Substitutions in a minibinder against the serotype 2 fimbrial subunit

The target was the serotype 2 fimbrial subunit of Bordetella pertussis: DDGTIVITGTITDTTCVIEDPSGPNHTKVVQLPKISKNALKANGDQAGRTPFIIKLKDCPSSLGNGVKAYFEPGPTTDYSTGDLRAYKMVYATNPQTQLSNITAATEAQGVQVRISNLNDSKITMGANEATQQAAGFDPEVQTGGTSRTVTMRYLASYVKKNGDVEASAITTYVGFSVVYP

The starting design was a 70-residue minibinder: SFRLEDIASSQEGDRQKLELVFAVTDDGKDPELRETDTIEFDPDDEAEFFRKMKEAEERAEKIFEELLKQ

Backbone model:
Amino acid sequence: DDGTIVITGTITDTTCVIEDPSGPNHTKVVQLPKISKNALKANGDQAGRTPFIIKLKDCPSSLGNGVKAYFEPGPTTDYSTGDLRAYKMVYATNPQTQLSNITAATEAQGVQVRISNLNDSKITMGANEATQQAAGFDPEVQTGGTSRTVTMRYLASYVKKNGDVEASAITTYVGFSVVYP
Amino acid sequence: SFRLEDIASSQEGDRQKLELVFAVTDDGKDPELRETDTIEFDPDDEAEFFRKMKEAEERAEKIFEELLKQ
Repeated sequence: DDGTIVITGTITDTTCVIEDPSGPNHTKVVQLPKISKNALKANGDQAGRTPFIIKLKDCPSSLGNGVKAYFEPGPTTDYSTGDLRAYKMVYATNPQTQLSNITAATEAQGVQVRISNLNDSKITMGANEATQQAAGFDPEVQTGGTSRTVTMRYLASYVKKNGDVEASAITTYVGFSVVYP
Repeated sequence: SFRLEDIASSQEGDRQKLELVFAVTDDGKDPELRETDTIEFDPDDEAEFFRKMKEAEERAEKIFEELLKQ
């Protein structure tokens, strides 16, 4: 399957500046690779692991360790699986345009999208901040001064669910916020 | 400290390709060291992904260890 993940940030942070994803909505597109549906045979099988970053700059020198993302519940959240529902792309259009009407989209069968830590441990979508289990990252010196930078690093992947996997291009969406220690 | 600082992902044919930027900052010392590495792997092959990522990390760490001794 072809997959495109749109990661959307919410700007509520006065501590650091979000450097990546850039732009007024801090939107990152994580493009998953094409995979064979034969890579997704048993429930829980994963494929197409694609790392991505969320980068902060201009953090105060007093910022503590363990800065992390909180991946926010939203229309794509499957609370029963803790993964993101995947939707078939209709026409070869801009994924963000399709996602603006996600409730009209057709959900892909047999597959969802998982967000994980780099060690492959699951980050549970729909969980509250205390139980979601996103890894934290420590500030580093920002070149040229006393400010700090933080580079958060996570994975996105396809994950097999009950039902037959259909060959199709898919997309999904998740918002995030930054959690400061 | 040693970290994966940047990632660019693409696909070439049936292979997923990652351009990785590793960095190390020796706390309180300049300059920051950086090394770019590129890996390719079959996105269907979980074991290849983790092996290639680990190998890239190890290559960068070895380079940084040599540079920091000087």

The site centred on target strands bearing the nonpolar Pro51, Ile53 and Leu155, bordered by charged Arg49, Lys55, Asp120 and Arg153. Target loops around Pro33 and Glu140 extended it. The binder met this surface with its strands, its helix and the loop preceding that helix. All structures and binding outcomes were computational estimates, and none was measured. Each design was made from, and compared with, the best binder so far, called the parent sequence.

With proline in place of Ser9 and serine in place of Glu46, predicted affinity fell sharply. Ser9, on the first strand, had only grazed target Gln31 and Thr50, while Glu46, on the helix, had formed a salt bridge with target Arg49. The variant could not be placed reliably, so no new contacts could explain the loss.

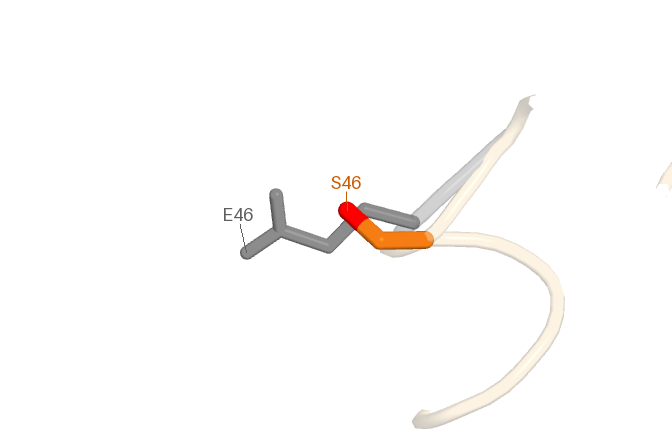
Serine in place of Glu46, with the old side chain gray, the new one orange and target residues, in views that include them, blue. These views use one predicted model apiece and draw its polar contacts as dashes; a bond that most other predictions lack is treated as absent in the text.

Leucine in place of Asp44, combined with valine in place of Phe49, also caused a large predicted fall. The loop aspartate had hydrogen-bonded to the backbone of target Ser36, and the helix phenylalanine had rested against target Arg49, Pro51 and Leu155. No dependable binding arrangement emerged, possibly because valine was too small to span that patch.

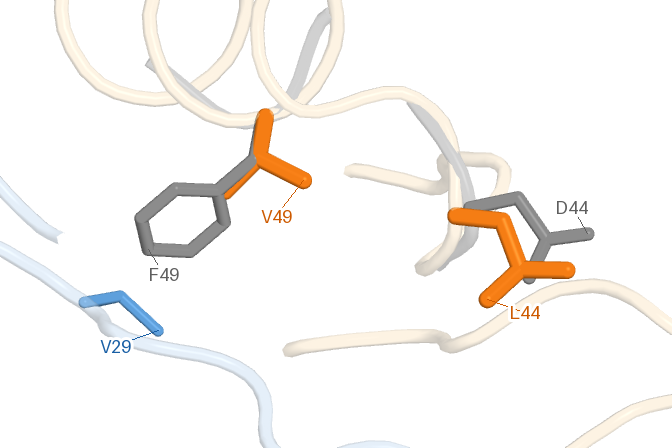
Valine in place of Phe49 and leucine in place of Asp44, with target Val29.

Predicted affinity dropped steeply with methionine in place of Ile7 and tyrosine in place of Phe49. Ile7 had covered target Pro51, Phe52 and Ile53 from the first strand, so both substitutions altered the nonpolar centre. A more flexible chain or an added hydroxyl may have fitted poorly there, although the new geometry was too uncertain to tell.

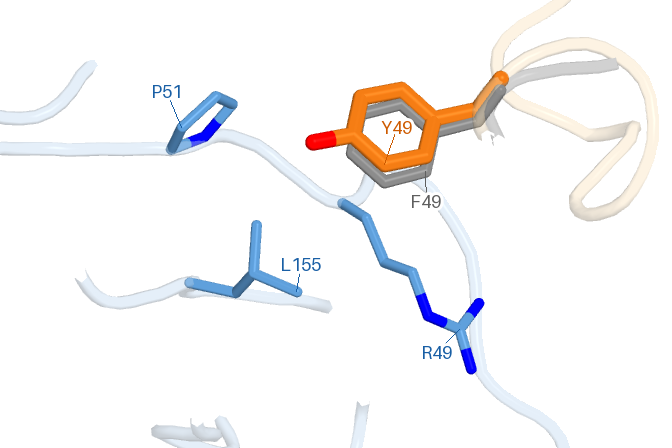
Tyrosine in place of Phe49, with target Arg49, Pro51 and Leu155.

Lysine in place of Ser1 and asparagine in place of Glu5 left predicted affinity essentially unchanged. The terminal residue exchanged a hydrogen bond to target Glu140 for a salt bridge to target Asp138. Asn5 made a backbone hydrogen bond to target Lys55, while binder Asp6 took over the salt bridge to that lysine, perhaps compensating for the missing glutamate.

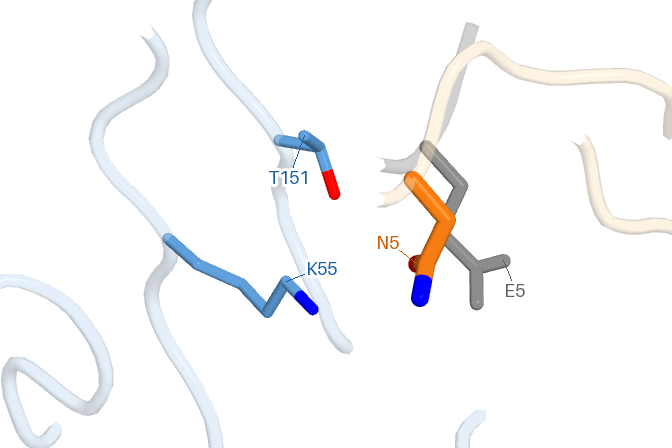
Asparagine in place of Glu5, with target Lys55 and Thr151.

A design with isoleucine in place of Asp6 and lysine in place of Phe49 lost much of its predicted affinity. It removed an acid lying near target Asp20, but also put a charge where an aromatic ring had met nonpolar residues and the positive target Arg49. That mismatch was a plausible cause, though the binder's position was unresolved.

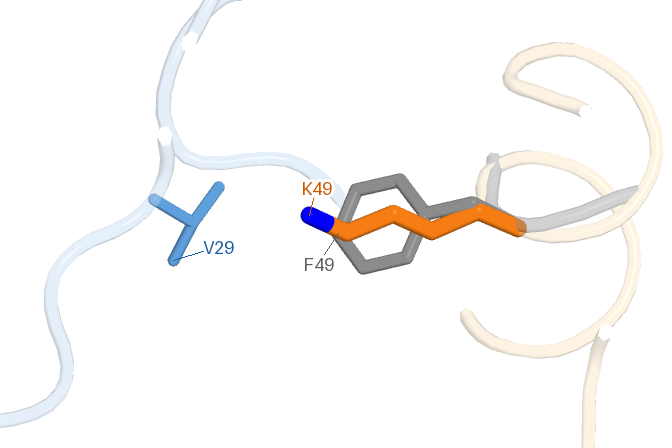
Lysine in place of Phe49, with target Val29.

Tryptophan in place of Glu46 and glycine in place of Phe49 lowered predicted affinity. Gly49 made no lasting contact, but Trp46 covered target Arg49, Pro51 and Leu155 and hydrogen-bonded to the backbone of target Leu118. The indole, one helical turn away, may have partly replaced the lost ring, while glycine may have loosened the helix.

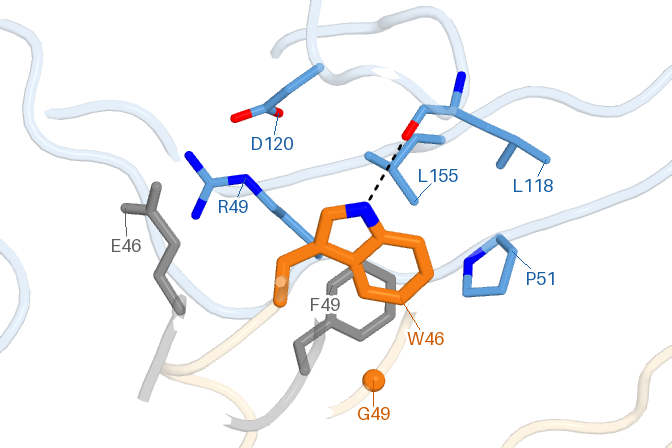
Tryptophan in place of Glu46 and glycine in place of Phe49, with target Arg49, Pro51, Leu118 and Leu155.

When threonine in place of Gln16 accompanied tryptophan in place of Glu46, predicted affinity fell a long way. From the second strand, Gln16 had touched target Pro33 and hydrogen-bonded to target Thr50 and the Arg49 backbone. Threonine probably lacked that reach, and tryptophan may have crowded binder Phe49, but no trustworthy arrangement was available to test either idea.

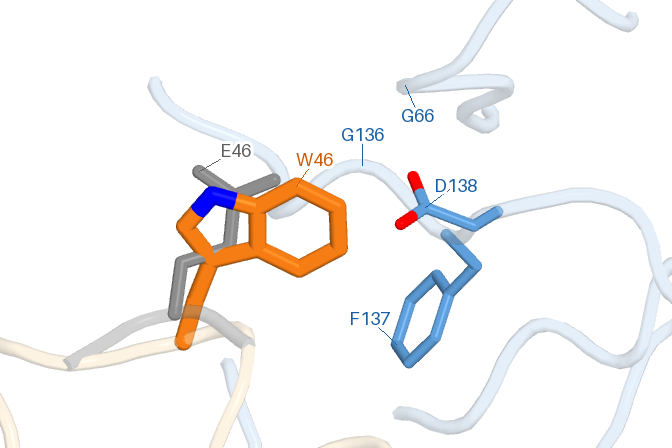
Tryptophan in place of Glu46, with target Gly66, Gly136, Phe137 and Asp138.

Glutamine in place of Ser1 and lysine in place of Arg3 greatly reduced predicted affinity. Gln1 lay against target Glu140 without the serine's hydrogen bond, although Lys3 gained a salt bridge there. Elsewhere, binder Glu5 lost its salt bridge to target Lys55 and binder Asp44 its bond to target Ser36. These mixed changes did not clearly explain so large a fall.

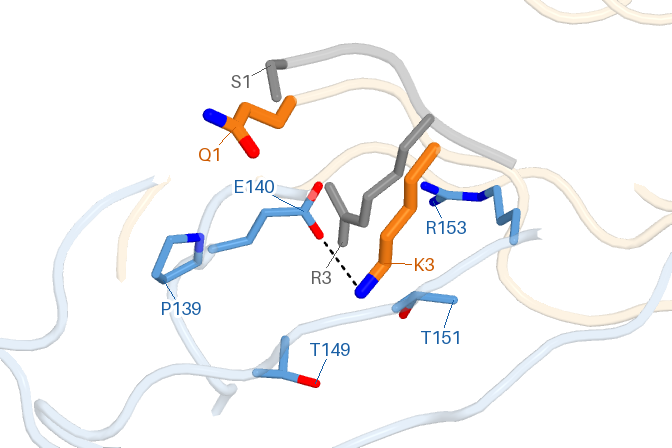
Lysine in place of Arg3 and glutamine in place of Ser1, with target Glu140, Thr151 and Arg153.

With alanine in place of Asp44 and serine in place of Glu46, predicted affinity rose sharply. Ala44 gave up the bond to target Ser36 but stayed against target Ala39. Ser46 replaced the salt bridge to target Arg49 with a hydrogen bond and removed a negative charge near target Asp120. Binder Glu5 also gained hydrogen bonds to target Lys55 and Thr151. Relief of repulsion may have helped, though neither substitution was tested alone. This design became the parent sequence.

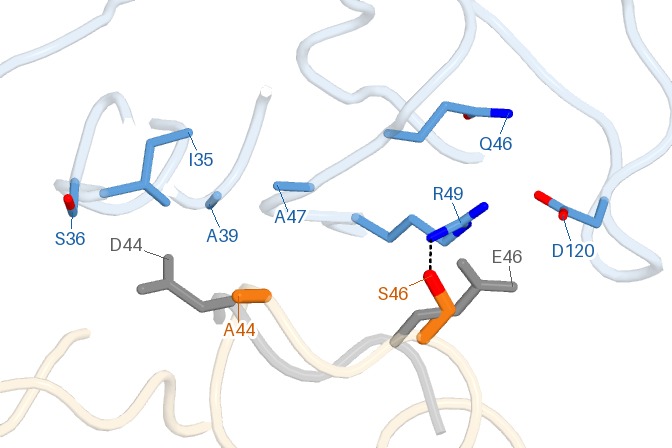
Alanine in place of Asp44 and serine in place of Glu46, with target Ser36, Ala39, Arg49 and Asp120.

Methionine in place of Gln16 and isoleucine in place of Phe50 brought a steep fall in predicted affinity. Methionine reached target Pro33 and Thr50 but could not reproduce the amide's hydrogen bonds. On the helix, Phe50 had lain against target Arg49, Asp120 and Leu155, whereas isoleucine merely brushed the aspartate. Either loss could have mattered.

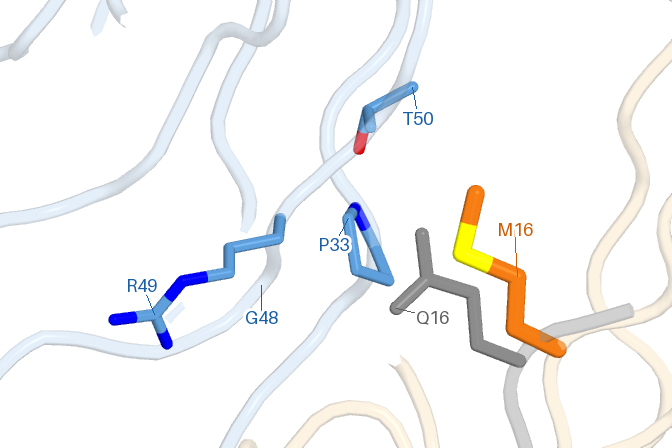
Methionine in place of Gln16, with target Pro33, Gly48, Arg49 and Thr50.

Predicted affinity declined with leucine in place of Thr25 and valine in place of Gly28. Leu25, on the second strand, made fuller contact with target Val141, while position 28 still had no stable partner. Binder Ser1 lost its bonds to target Glu140. Valine may have strained a loop suited to glycine's flexibility.

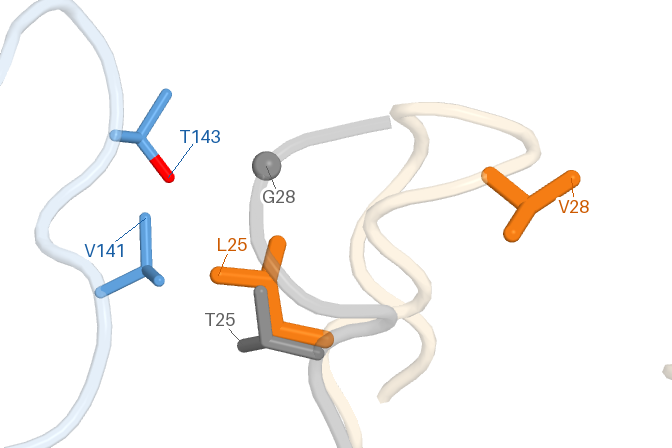
Leucine in place of Thr25 and valine in place of Gly28, with target Val141 and Thr143.

Tryptophan in place of Ser1 and serine in place of Pro43 cut predicted affinity severely. Trp1 lay against target Glu140 and Val141 but lacked the serine's hydrogen bonds. Ser43 kept the backbone bond to target Gly48 while losing proline's contact with target Pro33 and Ile35, suggesting that the nonpolar ring had been useful.

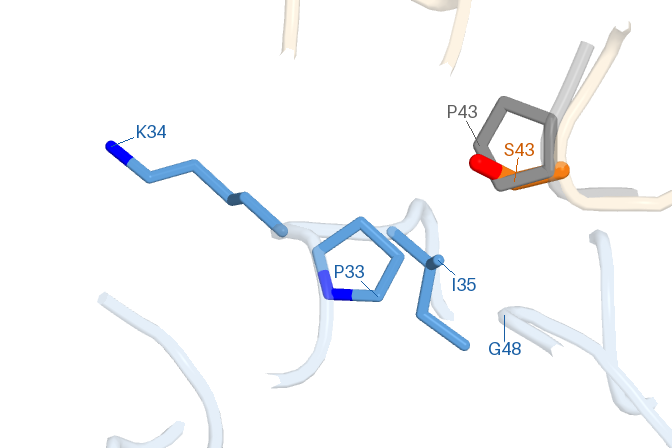
Serine in place of Pro43, with target Pro33, Lys34, Ile35 and Gly48.

Lysine in place of Arg3, paired with aspartate in place of Phe41, produced a large predicted fall. Lysine preserved the salt bridge that arginine made to target Glu140 in this parent, although binder Ser1 lost its bonds there. Phe41 had scarcely reached target Arg49, and aspartate made no steady contact. The third-strand ring may instead have supported the binder's own fold.

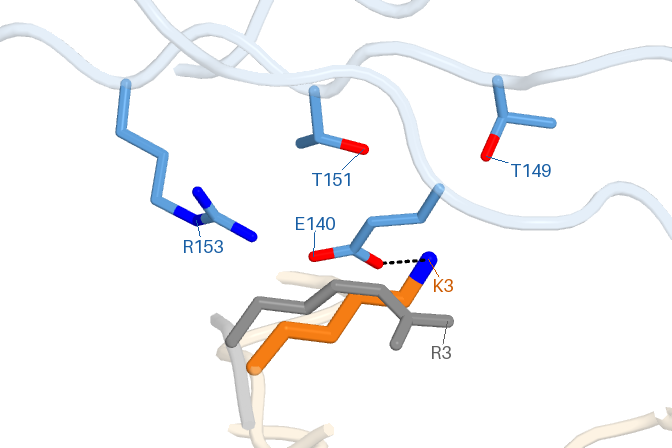
Lysine in place of Arg3, with target Glu140, Thr149, Thr151 and Arg153.

With glycine in place of Ser1 and histidine in place of Gln16, predicted affinity fell. Gly1 retained only the backbone bond to target Glu140. Histidine, like methionine, touched target Pro33 and Thr50 without glutamine's hydrogen bonds, again suggesting that filling this space was insufficient.

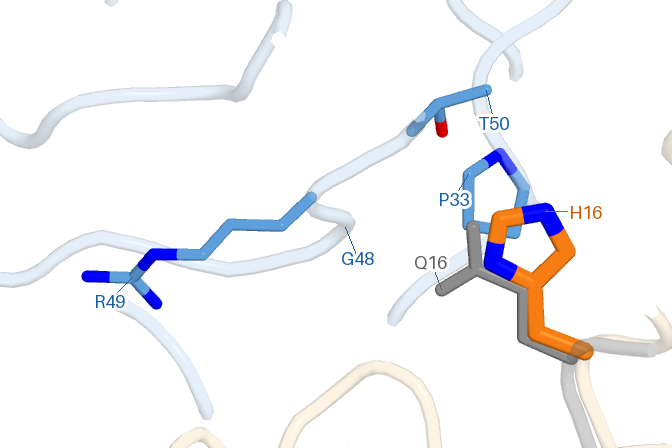
Histidine in place of Gln16, with target Pro33, Gly48, Arg49 and Thr50.

Valine in place of Ile7 and proline in place of Ser9 raised predicted affinity. The smaller valine left target Phe52 but still covered target Pro51 and Ile53, and proline settled against target Thr50, which serine had only skimmed. The strand may have fitted more closely as a result. Pro9 and Ser46 had fared badly together in the first design, so their effect apparently depended on the surrounding sequence. Both new substitutions entered the parent sequence.

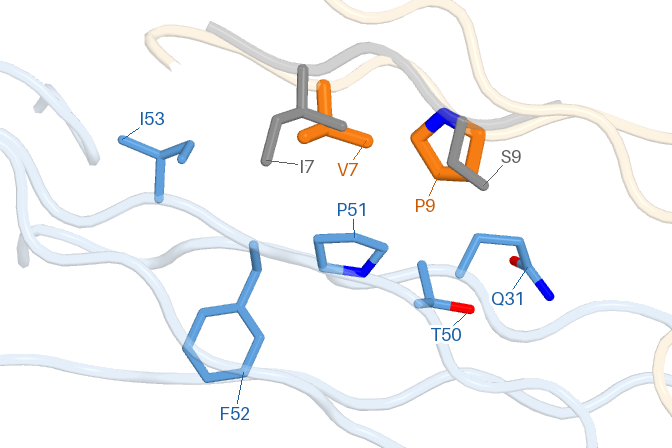
Valine in place of Ile7 and proline in place of Ser9, with target Thr50, Pro51, Phe52 and Ile53.

Isoleucine in place of Arg3 and methionine in place of Leu4 reduced predicted affinity. Position 3 shifted from target Glu140 to target Arg153, with which Met4 kept contact and added a backbone hydrogen bond. Binder Ser1 lost its bonds to target Glu140, so a weaker hold on that loop may have outweighed the gain.

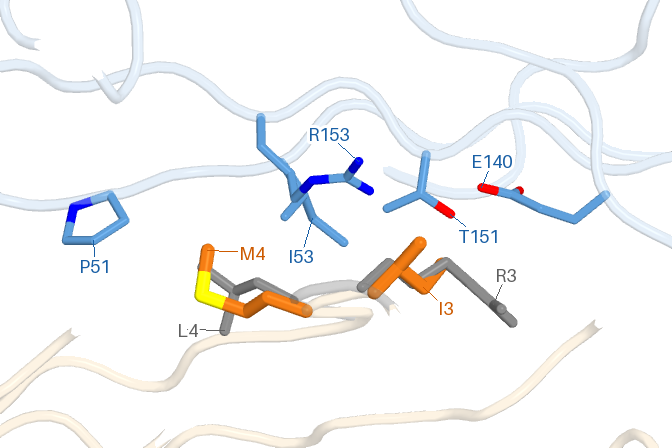
Methionine in place of Leu4 and isoleucine in place of Arg3, with target Ile53, Glu140 and Arg153.

Predicted affinity held roughly steady with aspartate in place of Arg3 and asparagine in place of Thr25. The reversed charge at position 3 sat unfavourably near target Glu140 but formed a salt bridge with target Arg153. Asn25 hydrogen-bonded to the backbone of target Val141, which threonine had hardly reached. Gains and costs appeared to balance, and the parent sequence was retained.

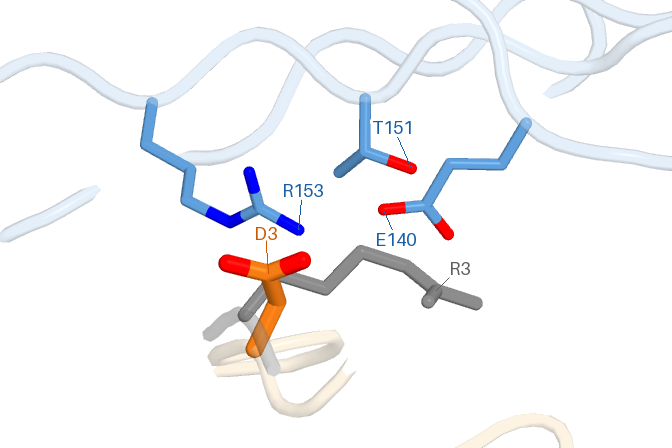
Aspartate in place of Arg3, with target Glu140, Thr151 and Arg153.

Glutamine in place of Ser46 and histidine in place of Phe50 sent predicted affinity far lower. Both original residues had engaged target Arg49, serine through a hydrogen bond and phenylalanine through packing. A longer side chain and a more polar ring may have disrupted that fit, but the modelled complex was too uncertain to show how.

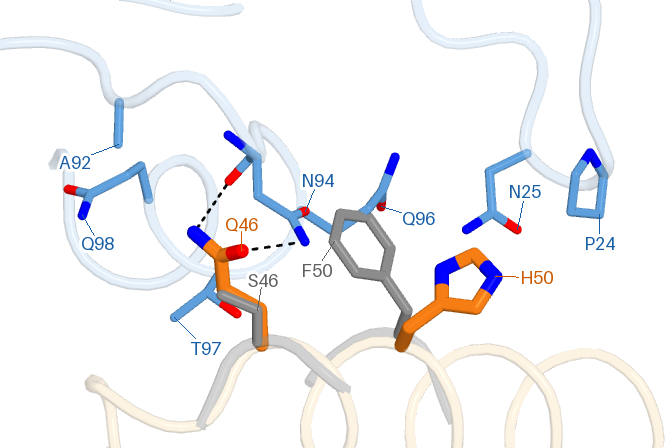
Glutamine in place of Ser46 and histidine in place of Phe50, with target residues including Pro24, Asn25, Asn94 and Gln96.

With glycine in place of Ser1 and arginine in place of Pro31, predicted affinity rose. Gly1 kept the backbone bond to target Glu140, and Arg31 lightly touched target Thr143, whereas proline had lacked a stable contact. Binder Asp27 now met target Val141, and binder Asp30 engaged target Thr143 and the Gly144 backbone. Removing proline may have let the third strand adjust, although the substitutions were not separated. Both were kept.

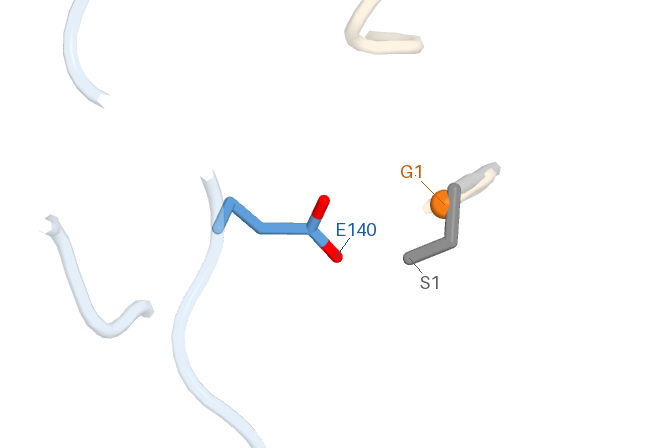
Glycine in place of Ser1, with target Glu140.

This last design was the best overall, with a confidently modelled interface and a predicted affinity far above that of the start. It carried Gly1, Val7, Pro9, Arg31, Ala44 and Ser46: GFRLEDVAPSQEGDRQKLELVFAVTDDGKDRELRETDTIEFDPADSAEFFRKMKEAEERAEKIFEELLKQ

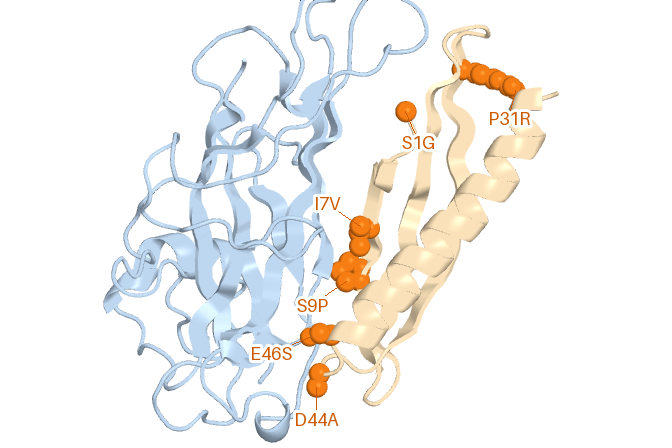
The final complex, with the target pale blue, the binder pale orange and side chains differing from the start as orange spheres.

Because substitutions came in pairs, preferences at single positions remained inferences. At the centre, the predictions favoured phenylalanines at binder positions 49 and 50 against target Arg49 and its neighbours, with aliphatic residues at 7 and 18 over target Pro51 and proline at 9 against target Thr50. Around these, they favoured the hydrogen-bonding amide of binder Gln16, proline at 43 beside target Ile35, and small, uncharged residues at 44 and 46. The edges allowed more variety, with the best design pairing binder Glu5 with target Lys55 and holding the target's Glu140 to Gly144 loop through binder Gly1, Arg3, Thr25, Asp27 and Asp30. The predictions argued against replacing binder Phe49, Phe50 or Gln16, and suggested caution over placing an acid near target Asp120 or altering binder Gly28 and Phe41, which may have maintained the fold.